# Fitting a minibinder to a deazaflavin-dependent oxidoreductase

The site on this target, a bacterial deazaflavin-dependent oxidoreductase of the nitroreductase family, posed a problem of mixed chemistry. Aromatic and aliphatic side chains lay among charged residues and exposed backbone, spread over helices, strands and loops, and one small binder surface had to meet them all. Every structure and outcome described here was computed, and none was measured.

Target sequence: MTDFNAQVIEEFRANNGKVEMFGDNPVIILHTIGAKSGLVREIPLVTLKDGDDRYIFASKGGATTNPDWYHNLKANPEIDIEEPGEKYRARLVELPADEAAARIQEQATFMPQFAEYVETAAPRVIPAFKVERI

Starting binder, 94 residues: MKLYKFKYKFLPDNKVRIDRYEVLGKDKSKLVEIVKINLDGINKDKFKKRLEKFLKNIDEKFSKPVKEEDLDLFDDFKEFMENTGLKVEIEELQ

Predicted starting complex, target first:
Amino acid sequence: MTDFNAQVIEEFRANNGKVEMFGDNPVIILHTIGAKSGLVREIPLVTLKDGDDRYIFASKGGATTNPDWYHNLKANPEIDIEEPGEKYRARLVELPADEAAARIQEQATFMPQFAEYVETAAPRVIPAFKVERI
Amino acid sequence: MKLYKFKYKFLPDNKVRIDRYEVLGKDKSKLVEIVKINLDGINKDKFKKRLEKFLKNIDEKFSKPVKEEDLDLFDDFKEFMENTGLKVEIEELQ
């Protein structure tokens, strides 16, 4: 893990989940498992909050390919999640495409660039996952 | 053994461009990779501060240009950017 990556994760932990480069957007950390390596990879992501529910998107800024963590989650969907002041076990459940699109629209009300990501990612349909505590 | 240097520039369209050069001699280098990262939704000033520290630490670690075997740090950085949700455009040159 590079100095850049490590400092982002350390900031999250030391600053009550707040990472300056993500502004006021809520962030969670995924403890994904590398599909080939078996090593844990800590990935901070902006999350959509809906009450106690959390959603994440494999948006990759609108790129035409999925991020590596998408493939790692499909291989190992039960992982640890960090939120400010807590760590819990969860199953990451991929949503059907129409539900994913609806949740992306909700995310776009807070982060308008998500609406553009859908168009630039085409024909890739941006996957969404619900974080289910287990 | 190959040696590399990095330069960066913030662009008007809210992107950062990071150029990787292969060092061919004392005053000769060749641009071999262009990385553009879209900073939409990112605090640009905070990102810049971390990027500058990261690139400086790469150079300072060796007091010379970066060795080819140490490019894993830059590859890991690019992977991290993509995994955190940023669009990373990579162009490799001959």

The binder approached mainly with two helices and their adjoining loops. Each step made one or two replacements in the parent sequence, meaning the best design up to that point.

## The loop before the first helix

Step 1 made N43R. Binder Asn43 had rested against target Met21, and their backbones shared a hydrogen bond. The variant scored below the parent sequence and was dropped. Arginine kept the backbone bond but lost the packing, and the binder shifted on the target, suggesting that the shorter amide fitted this loop better.

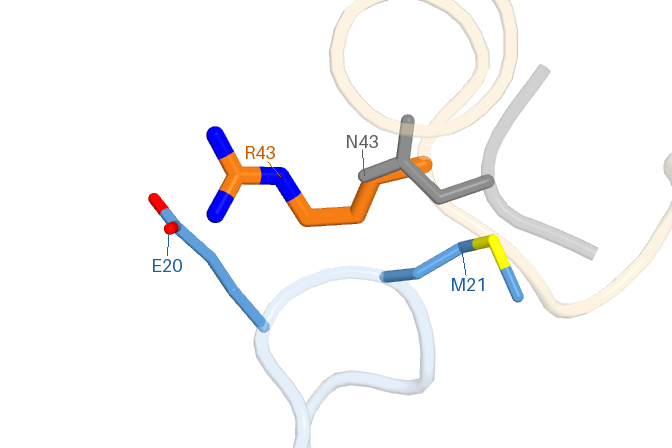
N43R beside target Glu20 and Met21, with the old side chain in gray, the new one in orange and target residues in blue. Only one of the repeated predictions is pictured each time, with dashes for its possible hydrogen bonds; only those that persist from model to model count as bonds in the text.

## The second helix and the loop beyond

Step 2 paired F77V with E82S. Binder Phe77 had touched target Phe4, and binder Glu82 had lain against target Lys60. The pair was predicted to impair binding severely and was discarded. The variant could not be placed reliably on the target. Loss of aromatic packing was a plausible cause, although neither replacement was tested alone.

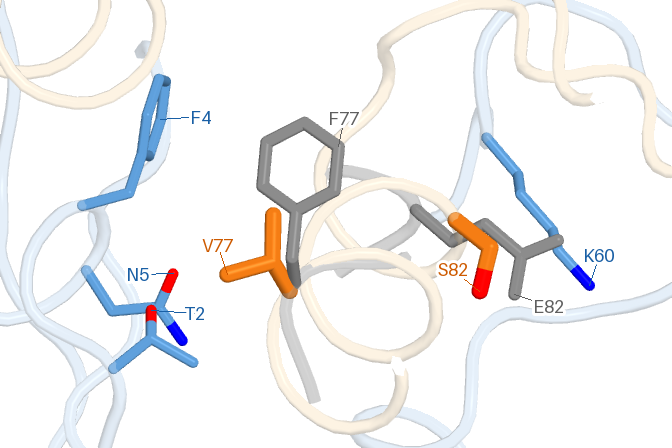
F77V and E82S laid onto the earlier design's pose, near target Thr2, Phe4, Asn5 and Lys60.

Step 3 combined E79N and F80T. Binder Glu79 had sat near the like charge of target Asp68, while binder Phe80 had covered target Phe4, Asn5, Val8 and Pro44. This variant scored far below the parent sequence and was set aside. In a shifted pose, Thr80 only grazed those partners, and Asn79 just reached target Arg41. Losing the ring probably outweighed any relief of charge repulsion, though the effects could not be separated.

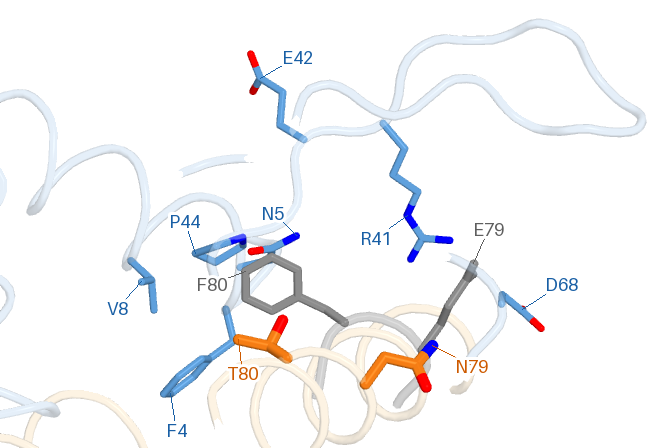
E79N and F80T with target Phe4, Asn5, Val8, Arg41, Pro44 and Asp68.

Step 4 introduced E82Q and L86F. Binder Glu82 had contacted target Lys60, and binder Leu86 had only brushed target Lys60 and Gly61. Together the replacements were predicted to improve binding, and both entered the parent sequence. Gln82 stayed against Lys60, while Phe86 reached target Phe22. Further contacts appeared with target Met1 and Thr2. The new aromatic pairing may have buried more nonpolar surface, but the gain could be assigned only to the two replacements jointly.

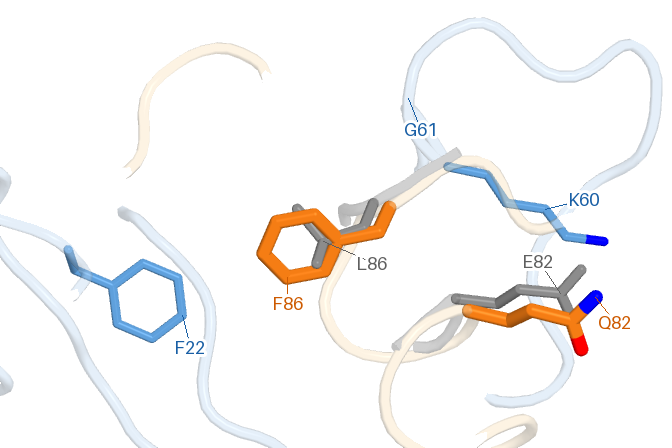
E82Q and L86F near target Phe22, Lys60 and Gly61.

## The end of the first helix

Step 5 made K53T. Binder Lys53 had lain along target Gln7 and formed a backbone hydrogen bond with target Thr2. The replacement was expected to hurt binding, so lysine stayed. Threonine hardly reached Gln7, and the bond to Thr2 disappeared. A short, β-branched side chain probably offered too little reach and may also have suited the helix less well.

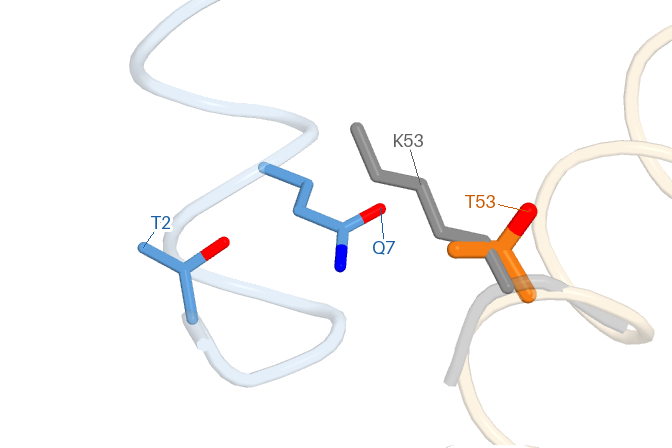
K53T beside target Thr2 and Gln7.

## Against the target's strand

Step 6 made T84N in the second helix, where binder Thr84 had been touching target Phe22. The variant scored above the parent sequence and took its place. Asn84 kept that contact, added target Leu45, and hydrogen-bonded to the backbone of target Pro44 and Val46. An amide reaches farther than threonine's hydroxyl and can both donate and accept hydrogen bonds, which likely let it engage the strand.

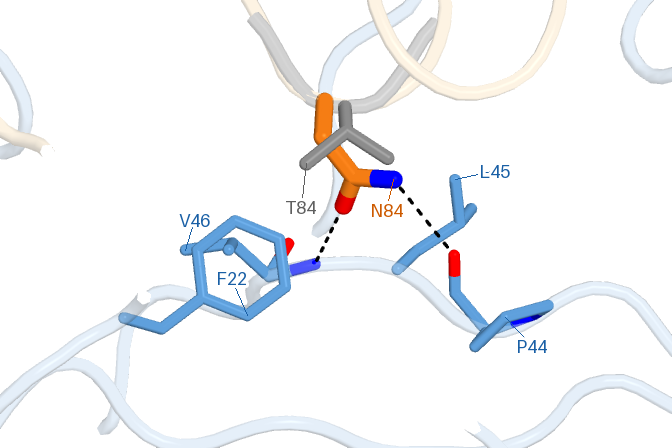
T84N with target Phe22, Pro44, Leu45 and Val46, the old binder laid onto the new pose.

Step 7 tried N84F, removing the binder amide that had bonded to the strand and touched target Phe22 and Leu45. The variant scored about level with the parent sequence, and asparagine was retained. Phe84 lacked the hydrogen bonds but lay against target Phe22, Val27, Leu45 and Val46. Nonpolar contact apparently compensated. Both residues reached Leu45 and Val46 where threonine had not, so reach may have mattered more than the kind of interaction.

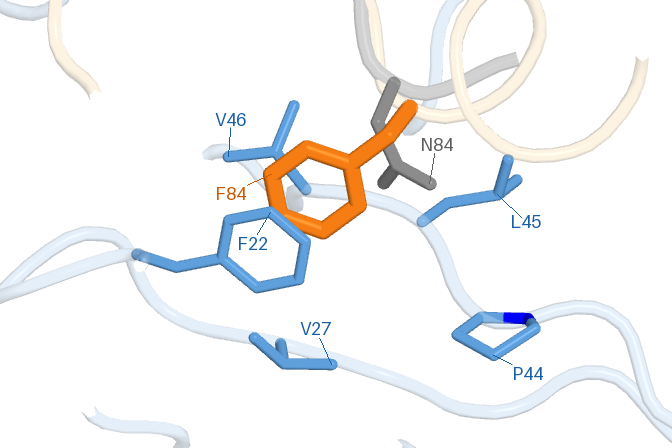
N84F among target Phe22, Val27, Pro44, Leu45 and Val46.

## Around the target's N-terminus and first helix

Step 8 made R50M. Binder Arg50, in the first helix, had contacted target Phe4 and Gln7 and formed a salt bridge with target Glu11. The replacement was expected to help binding and was carried forward. Met50 gave up the bridge, kept the other contacts, reached target Val8 and Met21, and made a backbone hydrogen bond to Gln7. A flexible, nonpolar side chain seemed to suit this greasy patch, whereas a salt bridge can repay little of the cost of stripping water from its charges.

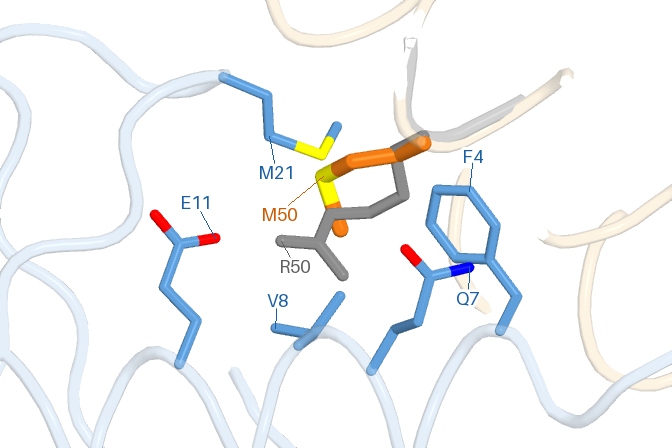
R50M facing target Phe4, Gln7, Val8, Glu11 and Met21.

Step 9 tested F74L in the second helix, where binder Phe74 had touched target Met1. Predicted binding was essentially unchanged, and the parent sequence stood. Leu74 still met Met1, suggesting that this contact did not require an aromatic ring.

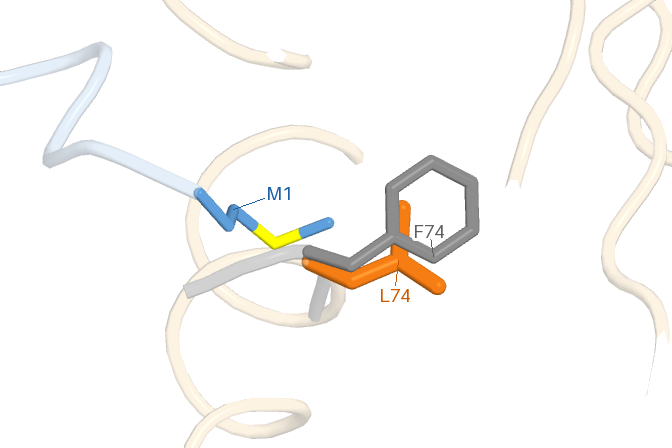
F74L beside target Met1.

Step 10 made F80W. By then binder Phe80 lay among target Phe4, Asn5, Val8, Met21, Phe22 and Pro44. Tryptophan was predicted to impair binding greatly and was not kept. It retained all those partners and even added a hydrogen bond to the Pro44 backbone, so its contacts did not explain the result. The larger ring may have strained a space that phenylalanine already filled.

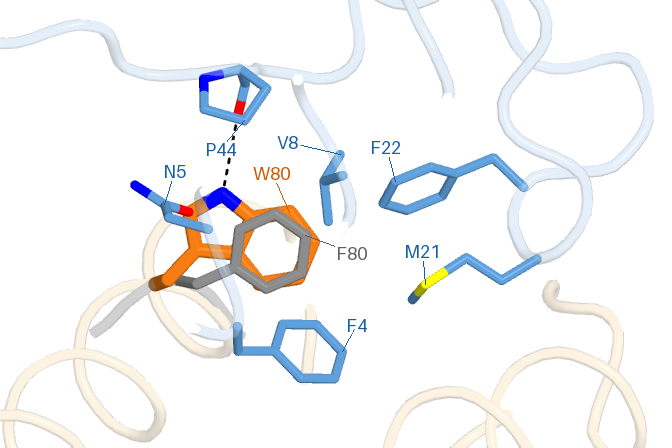
F80W among target Phe4, Asn5, Val8, Met21, Phe22 and Pro44.

Step 11 returned to binder Phe74 and its contact with target Met1, with F74M. The variant scored below the parent sequence and was dropped. Met74 made no lasting contact with the target, and the backbone bond between binder Phe54 and target Thr2 was lost. Since leucine had been tolerated, methionine's flexible, unbranched chain may have given the target's N-terminus a less definite surface to rest on.

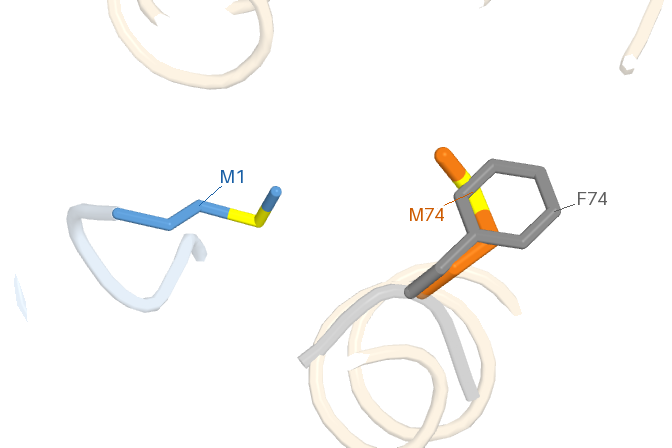
F74M beside target Met1.

Step 12 made F54Y in the first helix. Binder Phe54 had touched target Met1, Thr2 and Phe4, with a hydrogen bond between its backbone and that of Thr2. The added hydroxyl was expected to hurt binding, and phenylalanine remained. Tyr54 contacted target Thr2, Asp3 and Phe4 but lost Met1 and the backbone bond. Binder Phe6 also parted from Met1. Accommodating the polar group probably rearranged the target's N-terminus.

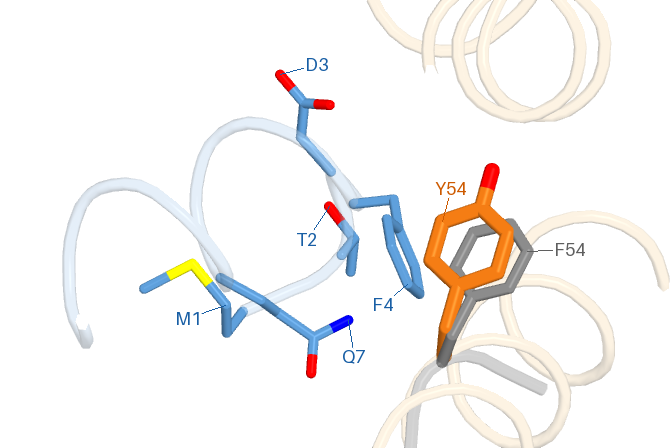
F54Y with target Met1, Thr2, Asp3, Phe4 and Gln7.

## Across the two-helix face

Step 13 combined L51E and N83Y. Binder Leu51 had made only glancing contact with target Phe4. Binder Asn83 had lain against target Leu45 and Trp69 and hydrogen-bonded to the latter. The variant scored far below the parent sequence and was discarded. No dependable binding pose emerged. A charge at a nonpolar position could have disturbed the binder's fold, or tyrosine could have crowded the space beside Trp69.

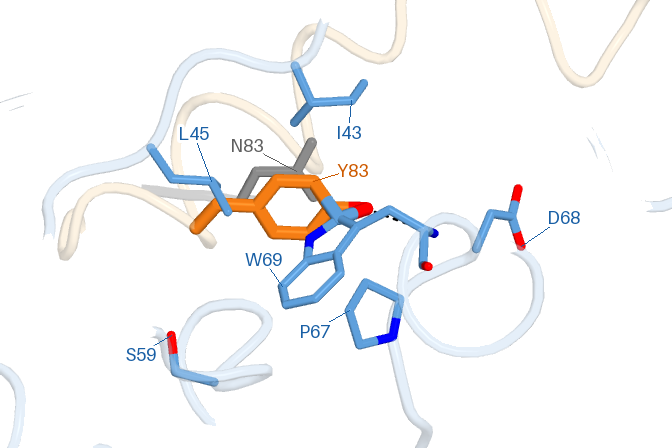
N83Y near target Ile43, Leu45, Ser59, Pro67, Asp68 and Trp69.

Step 14 paired M50Y with N84D. Binder Met50 had covered target Phe4, Gln7, Val8 and Met21, while binder Asn84 had touched target Phe22 and Leu45 and bonded to the strand backbone. The pair was expected to hurt binding badly, and neither was kept. Tyr50 preserved methionine's contacts and added a hydrogen bond to target Glu11, but Asp84 retained only Phe22. Aspartate cannot donate hydrogen bonds to backbone carbonyls and, unlike phenylalanine, offers little nonpolar surface in return. That made it a likely contributor, although the bulkier tyrosine could not be excluded.

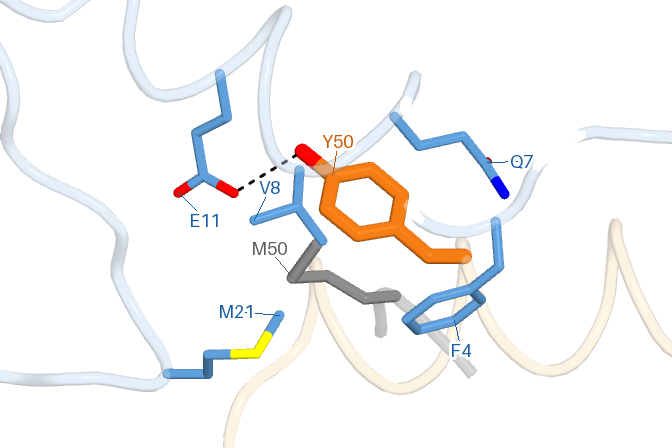
M50Y facing target Phe4, Gln7, Val8, Glu11 and Met21.

Step 15 made L73N and F86I. Binder Leu73 had contacted target Met1 and Asp3, and binder Phe86 had leaned on target Phe22. The combination was predicted to impair binding, leaving the parent sequence in place. Asn73 touched target Met1 and Thr2 and hydrogen-bonded to their backbone, while Ile86 still reached Phe22. The new polar bonds may not have repaid the loss of nonpolar surface at one or both positions.

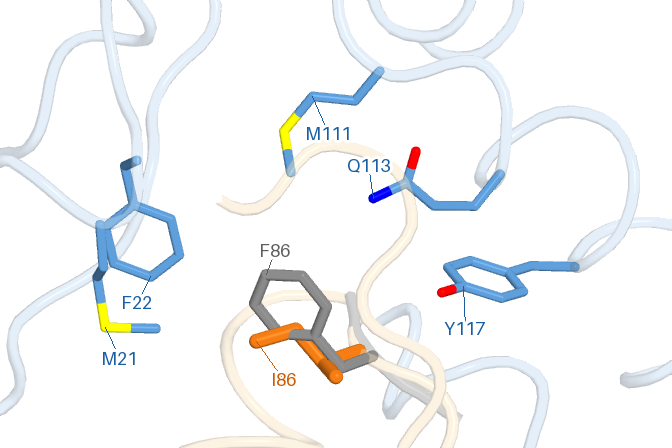
F86I near target Met21, Phe22, Met111, Gln113 and Tyr117.

## The start of the first helix and the turn after the second

Step 16 made K44E at binder Lys44, which had no persistent contact with the target. The variant scored far below the parent sequence and was dropped. Glu44 had no such contact either, so direct interactions did not explain the fall. Nearby, binder Lys46 switched its salt bridge from target Glu20 to Glu11. The charge reversal may have acted at a distance on this acidic part of the target, or altered the binder's own helix.

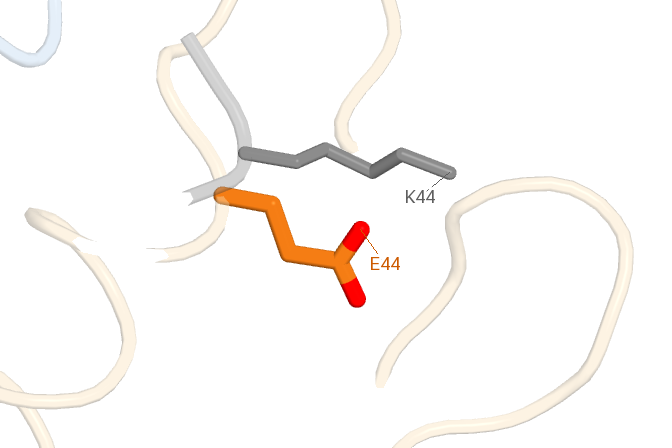
K44E on the binder, with no target residue close enough to be drawn.

Step 17 combined K46Q and G85L. Binder Lys46 had touched target Glu20 and Met21, forming a salt bridge with Glu20. The backbone of binder Gly85 had hydrogen-bonded to target Gln113 and Tyr117. The replacements were predicted to impair binding sharply and were not retained. Gln46 kept only its packing against Glu20. Leu85 reached target Phe22, Val46 and Met111 but lost the Gln113 bond, and hydrogen bonds from binder Gln82 to target Gly61 and from the binder's Asn83 side chain to target Trp69 also went. Added bulk may have displaced this turn, though the pair left the cause open.

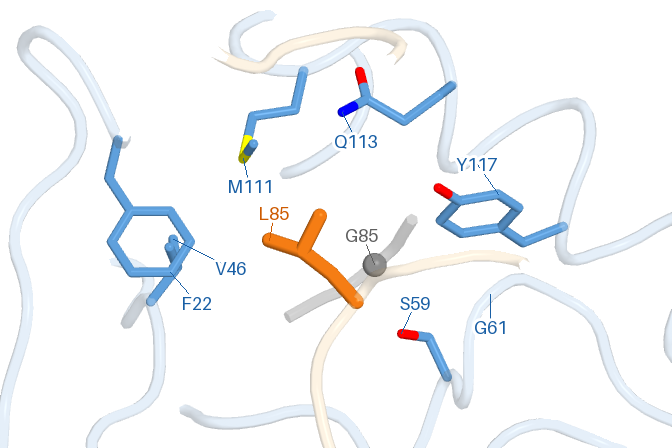
G85L among target Phe22, Val46, Gly61, Met111, Gln113 and Tyr117.

Step 18 made K46A alone, shortening the binder lysine that had bridged to target Glu20 and touched target Met21. The variant scored about the same as the parent sequence, which was kept. Ala46 still contacted both residues, and binder Asn43 gained a hydrogen bond to the Glu20 backbone. The salt bridge therefore seemed dispensable. This pointed toward G85L as the larger problem in step 17, without proving it.

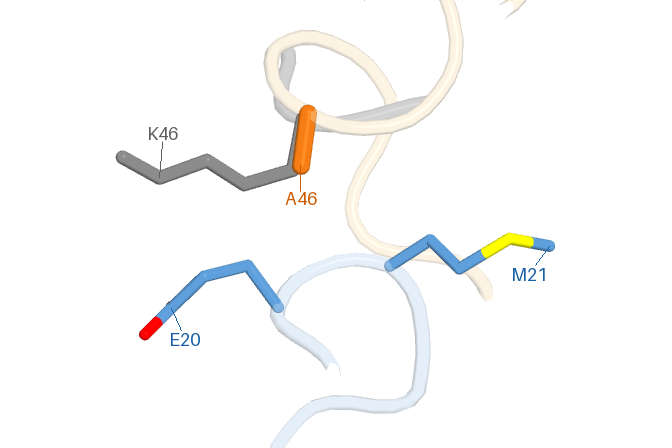
K46A beside target Glu20 and Met21.

## The interface as a whole

The best design was the one reached at step 8. It carried R50M, E82Q, T84N and L86F, scored far above the starting binder, and had a confidently predicted interface.

Final sequence: MKLYKFKYKFLPDNKVRIDRYEVLGKDKSKLVEIVKINLDGINKDKFKKMLEKFLKNIDEKFSKPVKEEDLDLFDDFKEFMQNNGFKVEIEELQ

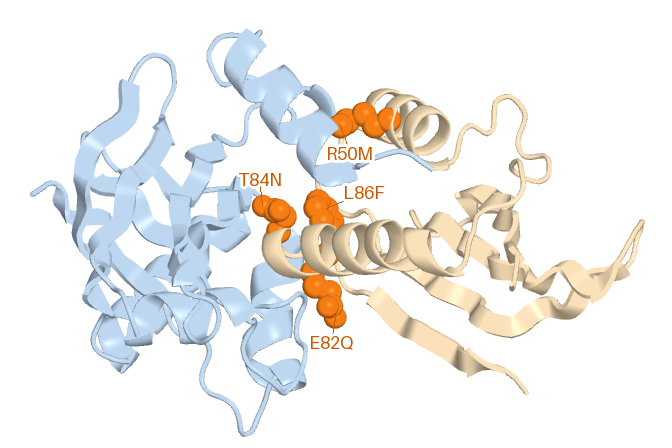
The whole final complex, with the target in pale blue, the binder in pale orange and side chains that differ from the start as orange spheres.

The predictions favored a closely fitted nonpolar center over target Phe4, Val8, Met21 and Phe22. On the binder, this came from methionine at position 50 and phenylalanines at 47, 54, 77, 80 and 86, the last adopted together with Gln82. Binder position 74 accepted phenylalanine or leucine against target Met1, and position 84 did best with an uncharged side chain that reached the target's strand, either asparagine or phenylalanine. Around this center, the favored binder kept Asn43, Lys53, Asn83 and Gly85, all engaged in hydrogen bonds, while position 46 did not appear to need its charge.

The predictions argued against enlarging binder Phe54 or Phe80, and against arginine at 43, glutamate at 44, threonine at 53 or methionine at 74. Less certainly, because the evidence came from paired replacements, they disfavored shrinking binder Phe77, Phe80 or Phe86, placing an acid at 51 or 84, making 73 polar, or putting bulky residues at 50, 83 or 85. New hydrogen bonds alone were no guarantee of better predicted binding, which seemed to depend more on side chains fitting the space available.